User: What surface of the target does this binder cover? The target is flagellar FliJ protein from Woeseia, possibly just one domain of it, and the binder is a 76-residue minibinder.

Target: MNDKADRIQRVQHLAETEERKFCRAMGEAQRLLGDNEKRLQELQEYRREYASRRPNGVKGTISSVQWADYQNFLHRLDEAVRAQQELVMNSKQNRDAHRKRWMLKRQKMESLQKVVDRYRTDAVREDERQEQKVQDDLPARAHLFSRATR

Starting binder: MTVVEKLKKMAKKFRELIKALRSQERPLEKNGAMSPKDRKLFKKILELMIKNHEELLKAVNEEEEEEEEEKEEKKK

Predicted starting complex, target first:
């Protein structure tokens, strides 16, 4: 009975170690997501500020070549923003997958703890039954011995 | 396609976009379409994005290696 509880407790401890590992992995995925969200915000702000200050040339006029290069750059910048937005979206999916894996490991850990607790409760109840049985027998034994002496 | 494979493919595509954008910086500055201040700021933003993408790829590769090790252990 105690040996069985000890074995299950070792399995439960391994589940705790695994839960902590997955919790750390989820935390790392969350940090990476946050970093990439910050870069997206910076890139979007750069695009907005750069577009508001469009080139004016030396005298406030723009050549057709300057205008074409400026527009081509803005187009590629928009592509970079869209690519970063997609990366952030998929990084959220990755973070969510890590959270789901962690929650499954947490559920396993908690279930094993309940099993350990049940075996401990059963062992205590059996010890109490054995102690009560011994106590009930003692008065009967003393009674038999005192009858023998009179 | 797994989320991990999507992230790797997206990171590679993003590197190509950044490379193209960086190649435009000096020509745009020379023709006056981008100020030196705007170019310096943009270069810094791109360097940080490259660093973050590399960190993401490293984490994804480590995760794939762990999954392969787990599959090998389950076959035993």
């Amino acid at each position: 009975m105690n040996d069985k509880a000890d074995r299950i407790q070792r399995v439960q401890h391994l589940a705790e170690t695994e839960e902590r590992k997955f919790c750390r992995a989820m935390g790392e995925a969350q940090r990476l997501l946050g970093d990439n969200e910050k870069r997206l915000q910076e890139l979007q702000e750069y695009r907005r500020e750069y577009a508001s200050r469009r080139p004016n040339g030396v005298k406030g006029t723009i050549s057709s070549v300057q205008w074409a290069d400026y527009q081509n750059f803005l187009h590629r910048l928009d592509e970079a923003v869209r690519a970063q937005q997609e990366l952030v979206m998929n990084s959220k999916q990755n973070r969510d997958a890590h959270r789901k894996r962690w929650m499954l490991k947490r559920q396993k850990m908690e279930s094993l703890q309940k099993v350990v607790d049940r075996y401990r409760t059963d062992a205590v109840r059996e010890d109490e039954r054995q102690e009560q049985k011994v106590q009930d027998d003692l008065p009967a034994r003393a009674h038999l011995f005192s009858r023998a002496t009179r | 396609m797994t989320v991990v494979e999507k992230l790797k493919k997206m990171a590679k595509k993003f590197r190509e976009l950044i490379k193209a954008l960086r190649s435009q910086e000096r020509p745009l500055e020379k023709n006056g379409a981008m100020s030196p201040k705007d170019r310096k700021l943009f270069k810094k933003i791109l360097e940080l994005m490259i660093k973050n993408h590399e960190e993401l790829l490293k984490a994804v590769n480590e995760e794939e290696e762990e999954e392969e090790e787990e599959k090998e252990e389950k076959k035993k």

Model: It covers a long, mostly helical face. Target L43, Y46, F73, L77 and L87 offer hydrophobic surface, bordered by charged and polar residues such as R39, R53, Q66, R76 and Q84. The binder lays two helices, joined by a loop, along this face. All structures and effects on binding described here are computed, not measured in an experiment.

User: Tell me whether A20E in the binder affects how it binds the target.

Model: It seems to: predicted binding improves greatly. Binder A20, in the first helix, has no steady contact, whereas glutamate packs against target R76 and forms a salt bridge with it. That pairing probably outweighs the like charge of nearby target E79. The pose also shifts, bringing binder K13 into a salt bridge with target E86, so the benefit may not be entirely local. This variant becomes the parent sequence, the baseline for further substitutions.

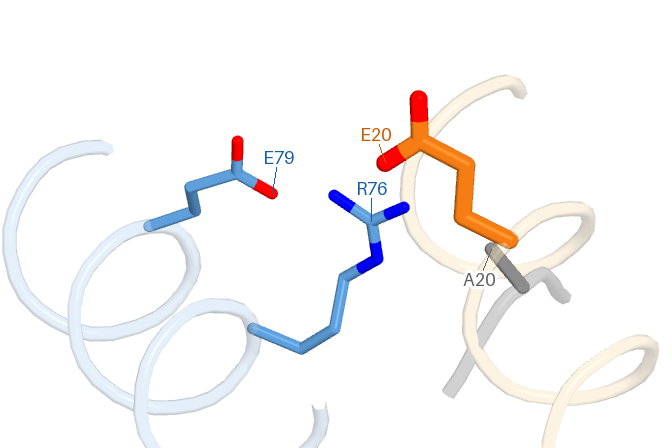
A20E beside target R76 and E79, with the old side chain in gray, the new one in orange and target residues in blue. Only one of the repeated predictions is pictured each time, with dashes for its possible hydrogen bonds; the text follows the consensus of the predictions, so the two can differ.

User: Is binding to the target diminished in the D38T variant?

Model: Yes, it is predicted to be sharply diminished. Binder D38, early in the second helix, packs against target Y50 and forms a salt bridge with target R53. Threonine manages a hydrogen bond to that arginine but gives up the charge and the tyrosine contact. A neutral polar group appears to be a poor replacement for the acid, and D38 stays.

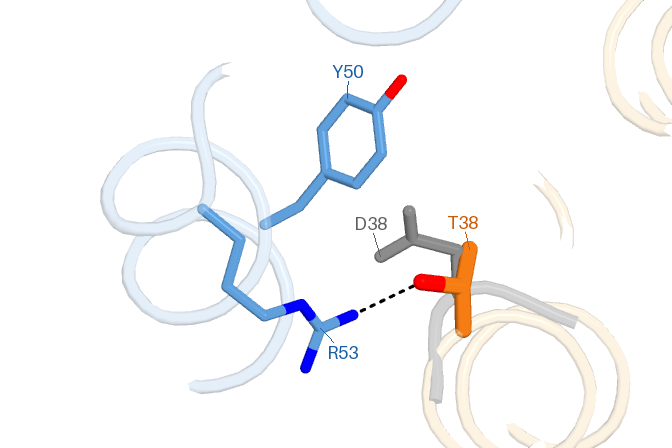
D38T with target Y50 and R53.

User: Tell me whether the A33N/D38P variant gains or loses affinity for the target.

Model: It loses a great deal of predicted affinity. In the binder's loop, A33 only grazes the target, and asparagine packs against target P55 in a shifted pose. Proline at binder position 38 cannot form the salt bridge with target R53. Given D38T, that loss is the likelier cause, although the pair does not isolate it. Neither substitution is kept.

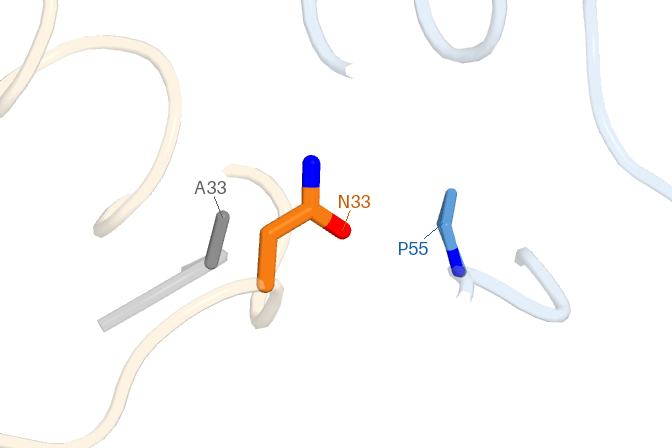
A33N near target P55, with the old binder laid onto the new pose.

User: Does L17F make this a weaker binder of the target?

Model: Yes, weaker in the prediction. Binder L17, in the first helix, packs against target E79. Phenylalanine reaches target A80 as well, but binder E20 stops packing against target R76. The ring may disturb that neighboring contact, one helical turn away, so leucine stays.

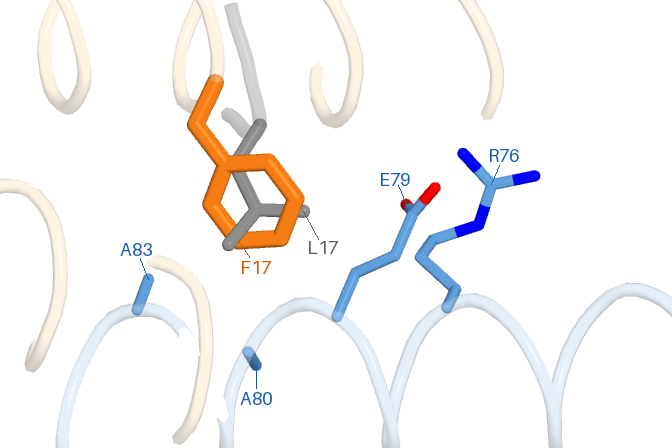
L17F with target R76, E79, A80 and A83.

User: Is the A33D variant a stronger binder than the parent sequence?

Model: No, it is expected to be weaker. Where the loop alanine barely reaches the target, aspartate packs against target Q66 and hydrogen bonds to it, while binder N31 loses contact with target V65. Placing an acid near target D69 might cost more than the hydrogen bond returns, but the contacts do not establish this. The parent sequence stands.

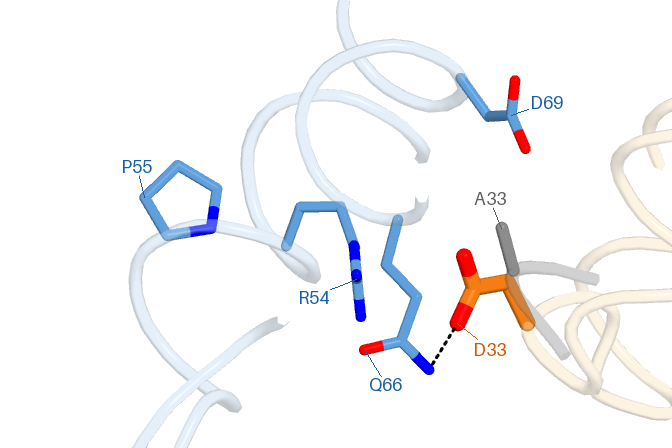
A33D with target R54, P55, Q66 and D69.

User: If the D38Y/N52R variant were made, would it lose its grip on the target?

Model: Yes, its predicted grip loosens drastically, and no reliable pose emerges. In the parent sequence, binder D38 pairs with target R53, while binder N52, in the second helix, hydrogen bonds to target R39 and Q84. Tyrosine removes the acid, and arginine would bring bulk and positive charge close to target R39. Either could be harmful, and both are discarded.

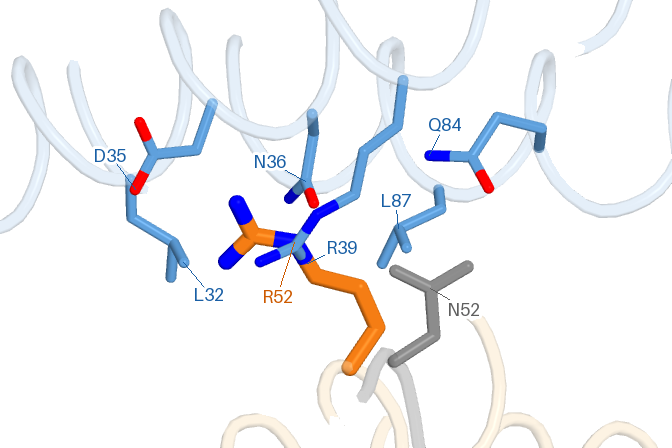
N52R with target L32, D35, N36, R39, Q84 and L87, the variant laid onto the earlier design's pose.

User: Tell me whether K13P/L48F affects binding.

Model: It seems to: predicted binding weakens severely, and the complex cannot be modelled with confidence. In the parent sequence, binder K13 forms a salt bridge with target E86, and binder L48 sits against target R39, L43 and Y46. Proline removes the charge and probably disrupts the first helix, while phenylalanine may crowd the second helix's contact. The blame cannot be divided, and neither is kept.

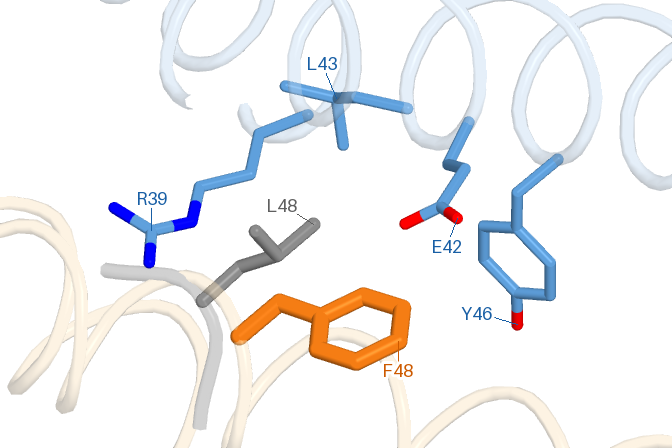
L48F with target R39, E42, L43 and Y46.

User: Is binding diminished in the A33N/E66I variant?

Model: No, it is predicted to be enhanced. Binder N33 packs against target Q66 and hydrogen bonds to its backbone, which the alanine side chain cannot do. Far along the second helix, binder E66 hardly meets target R101, whereas isoleucine packs against it. Binder E70 and E73 also gain salt bridges with target R101 and K105, respectively. The gain could come from either end of the binder, and both substitutions join A20E in the parent sequence.

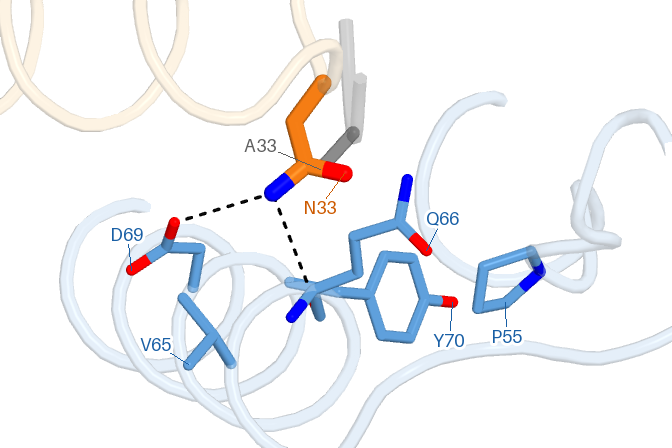
A33N with target P55, V65, Q66, D69 and Y70.

User: Tell me whether the K13R/K37F variant gains or loses affinity.

Model: Neither; predicted affinity is essentially unchanged. Arginine at binder position 13 preserves the packing on target A83 and the salt bridge with target E86. At binder position 37, early in the second helix, phenylalanine trades lysine's salt bridge with target E49 for packing on target R53. These look like even exchanges, and they are not adopted.

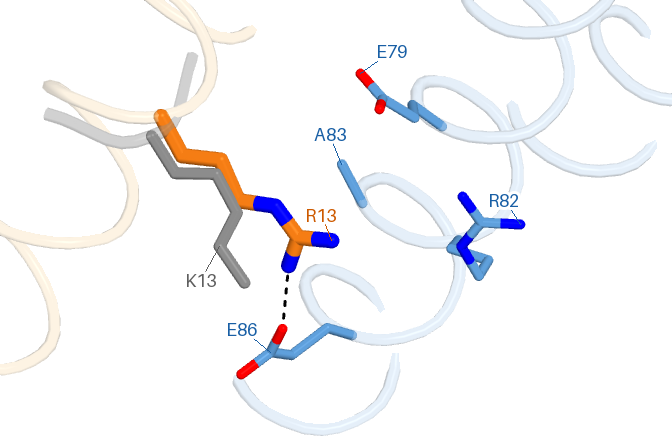
K13R with target E79, R82, A83 and E86.

User: Does F14Y/E73D make this a weaker binder?

Model: Yes, it is computed to be weaker. Like binder F14 in the first helix, tyrosine packs on target A83 and L87, and it adds hydrogen bonding to target Q84. Aspartate at binder position 73 keeps the salt bridge with target K105. However, binder L48 and M49 lose contact with target L43. That lost packing may outweigh the new polar contacts, though neither substitution can be singled out. Both are dropped.

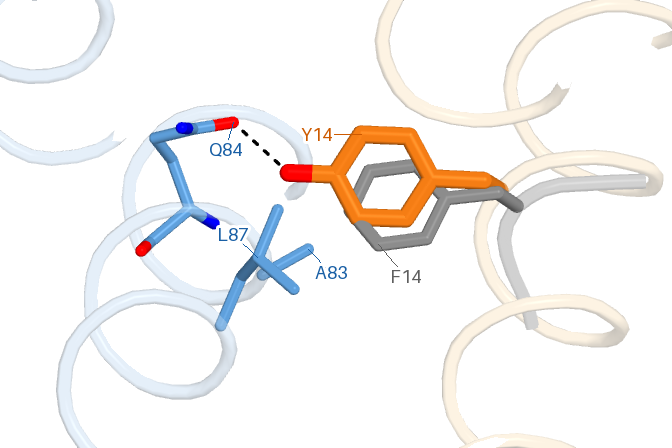
F14Y with target A83, Q84 and L87.

User: Is the L7T/L48H variant a stronger binder than the parent sequence?

Model: No, it is predicted to be far weaker. Binder L7, early in the first helix, only brushes target N90, and threonine makes no steady contact. Histidine at binder position 48 hydrogen bonds to target R39 but abandons leucine's packing on target L43 and Y46, and the pose shifts. A polar ring probably suits that hydrophobic patch poorly, though L7T may contribute too. The parent sequence stands.

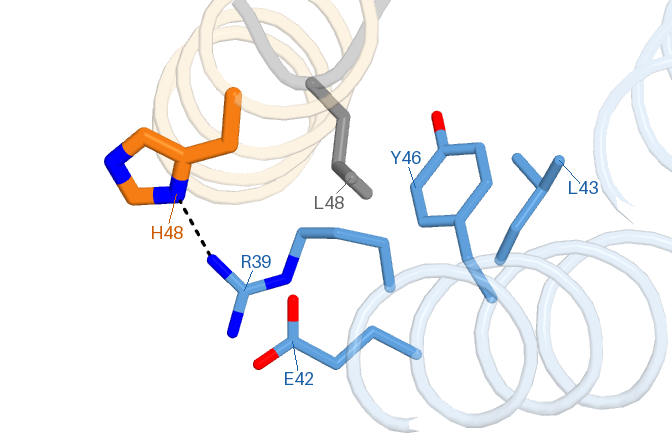
L48H with target R39, E42, L43 and Y46.

User: If the L17F/K51S variant were made, would it lose its grip?

Model: Yes, its grip is expected to loosen. Phenylalanine again packs on target E79 and A80, which binder L17 now only skims. Binder E20 loses its packing on target R76, as do binder L21 and L28 on target F73. Serine in the second helix removes binder K51's like charge beside target R39, but also its packing there. The outcome echoes L17F alone, suggesting that K51S offers no rescue, and neither is retained.

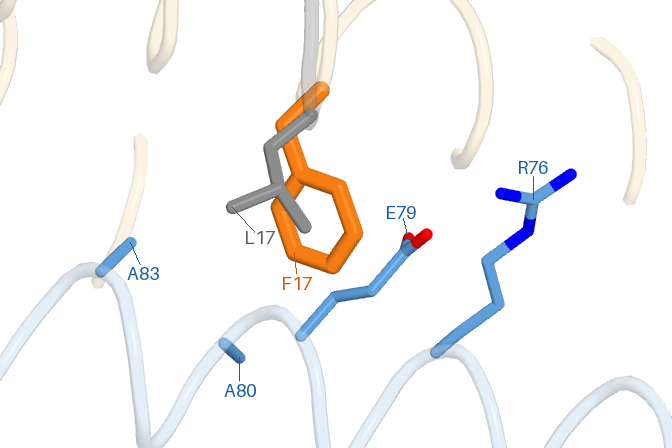
L17F with target R76, E79, A80 and A83.

User: Tell me whether E55D/E63Q affects binding.

Model: It doesn't appear to in the prediction. Both positions lie in the binder's second helix. Aspartate keeps the packing of binder E55 on target L32 and its salt bridge with target R39. Glutamine gives up the bridge between binder E63 and target R101, which may be dispensable because binder E70 pairs with the same arginine. The parent sequence stays as it is.

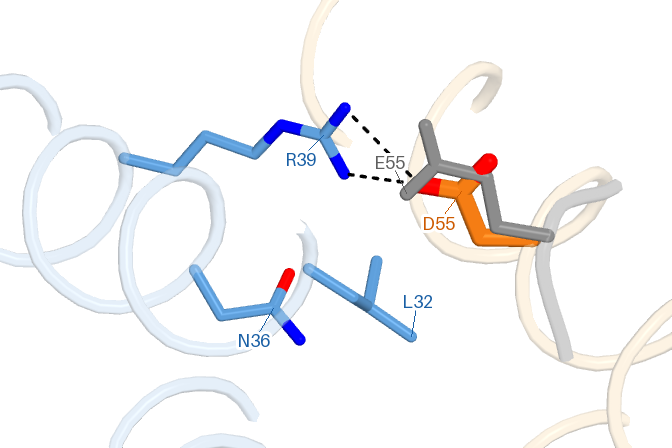
E55D with target L32, N36 and R39.

User: Is binding diminished in the F14Q/L48I variant?

Model: No, predicted binding is about undiminished. Glutamine loses most of binder F14's contact with target A83 and L87. Isoleucine at binder position 48 still packs on target R39 and L43, though not on Y46. Salt bridges to target E86 and R101 from binder K13 and E70 also disappear, so the contacts do not readily explain the even result. The pair is not carried forward.

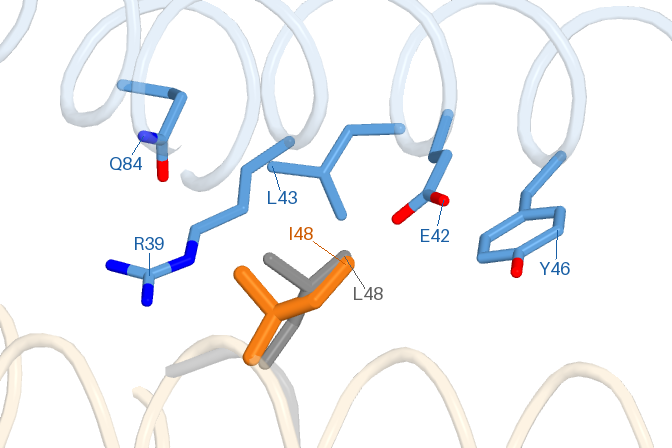
L48I with target R39, E42, L43, Y46 and Q84.

User: Tell me whether the L28M variant gains or loses affinity.

Model: Neither; computed affinity stays about level. Near the end of the binder's first helix, methionine packs on target D69 and F73 just as leucine does. The flexible hydrophobic chain seems to fill the same role, and leucine remains.

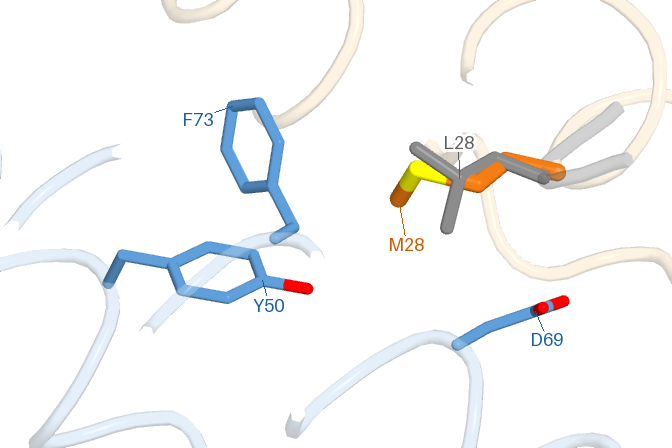
L28M with target Y50, D69 and F73.

User: Does L48I on its own make this a weaker binder?

Model: No, modelled binding is about the same. Isoleucine again keeps leucine's contacts with target R39 and L43 and lets go of Y46, so either aliphatic shape seems adequate. This also suggests that F14Q costs little in the F14Q/L48I variant. Binder L48 stays.

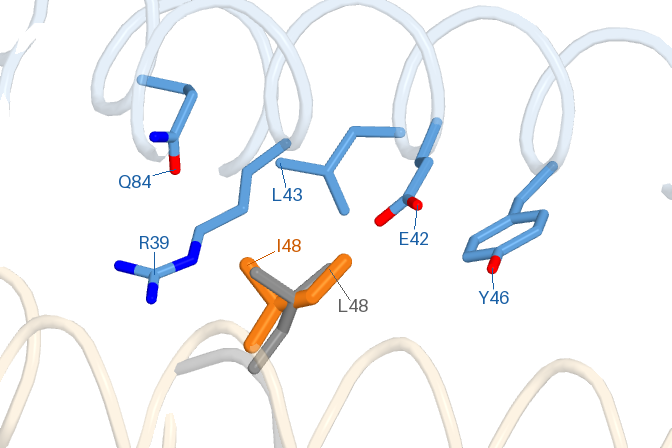
L48I with target R39, E42, L43, Y46 and Q84.

User: Is the L17M variant a stronger binder than the parent sequence?

Model: No, it is predicted to be roughly equivalent. Methionine packs on target A83, which binder L17 only skims, while binder L28 loses contact with target F73. Unlike phenylalanine, it leaves binder E20 packed against target R76, perhaps because a flexible chain is easier to accommodate than a ring. It is not adopted.

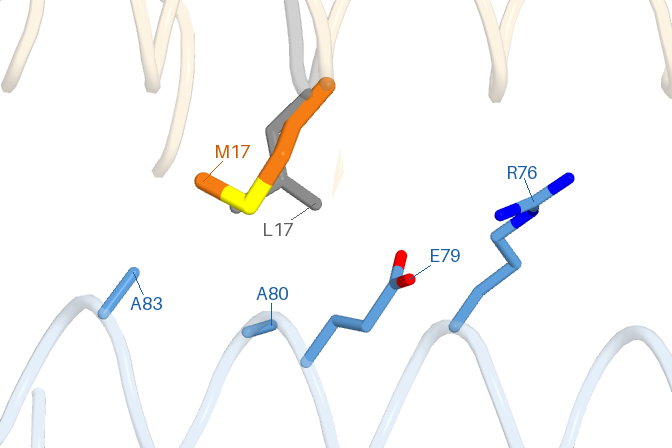
L17M with target R76, E79, A80 and A83.

User: If the L28I/E73M variant were made, would it lose its grip?

Model: No, its predicted grip stays much the same. Isoleucine loses binder L28's contacts with target D69 and F73, although binder M34 now packs on that phenylalanine. Methionine at binder position 73 removes both a salt bridge with target K105 and a like charge near target E18. Gains and losses may cancel at each site, and the parent sequence stands.

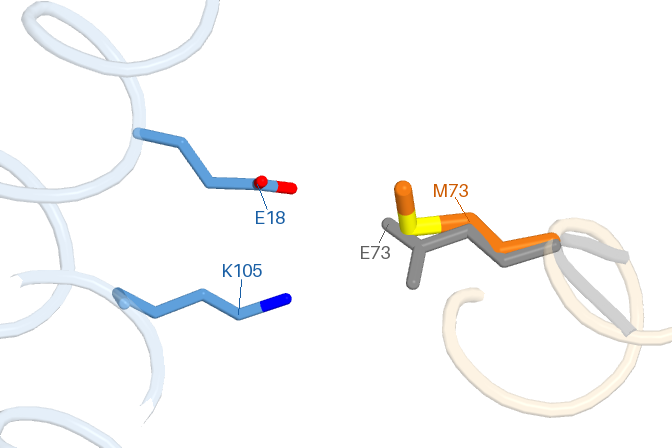
E73M with target E18 and K105.

User: Tell me whether L41F affects binding.

Model: It doesn't appear to, as modelled. Binder L41, in the second helix, packs on target Y46 and Y50. Phenylalanine keeps the Y46 contact and exchanges Y50 for target E49. There seems to be room for a ring but no advantage to it, so leucine stays.

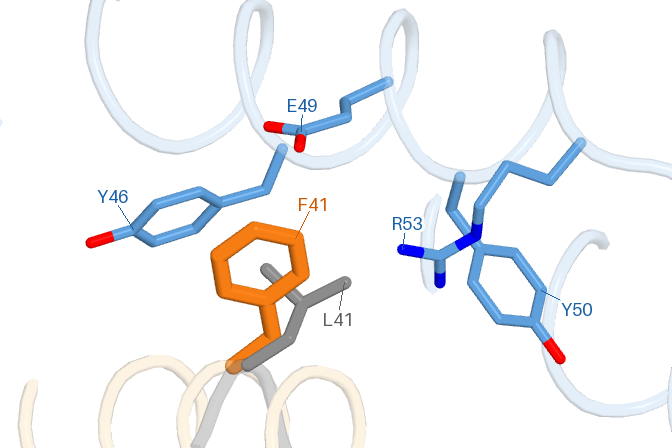
L41F with target Y46, E49, Y50 and R53.

User: Which design is best overall?

Model: The A20E/A33N/E66I variant. It has a confidently modelled interface and is predicted to bind far better than the starting binder.

Its sequence: MTVVEKLKKMAKKFRELIKELRSQERPLEKNGNMSPKDRKLFKKILELMIKNHEELLKAVNEEEEIEEEEKEEKKK

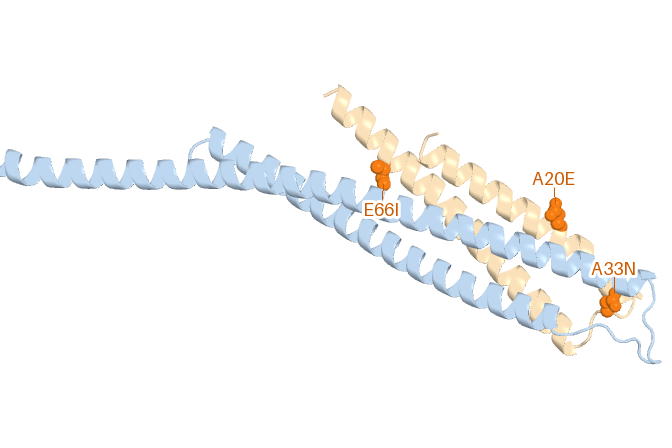
The whole final complex, with the target in pale blue, the binder in pale orange and side chains that differ from the start as orange spheres.

User: What does this target want from a binder?

Model: The predictions most clearly favor acids facing target arginines: binder E20 against target R76, and binder D38 against target R53. Every variant lacking D38 fares much worse. Binder N52 and E55 engage target R39, and lysine or arginine at binder position 13 pairs with target E86.

Between these polar contacts, the models favor hydrophobic packing. Binder L21, L28 and F42 cover target F73, while binder L41, I45 and L48 cover the patch around target L43 and Y46. Methionine is tolerated at binder position 28, phenylalanine at 41 and isoleucine at 48. Binder N33 against target Q66 and binder I66 against target R101 are favored as a pair, with their separate contributions unknown.

The predictions argue against phenylalanine at binder position 17 and aspartate at 33. Prolines in the helices, rings at position 48 and arginine at 52 also look risky, although that evidence comes only from paired substitutions. An added hydrogen bond or a larger side chain does not by itself improve predicted binding, and several such changes come with lost packing elsewhere.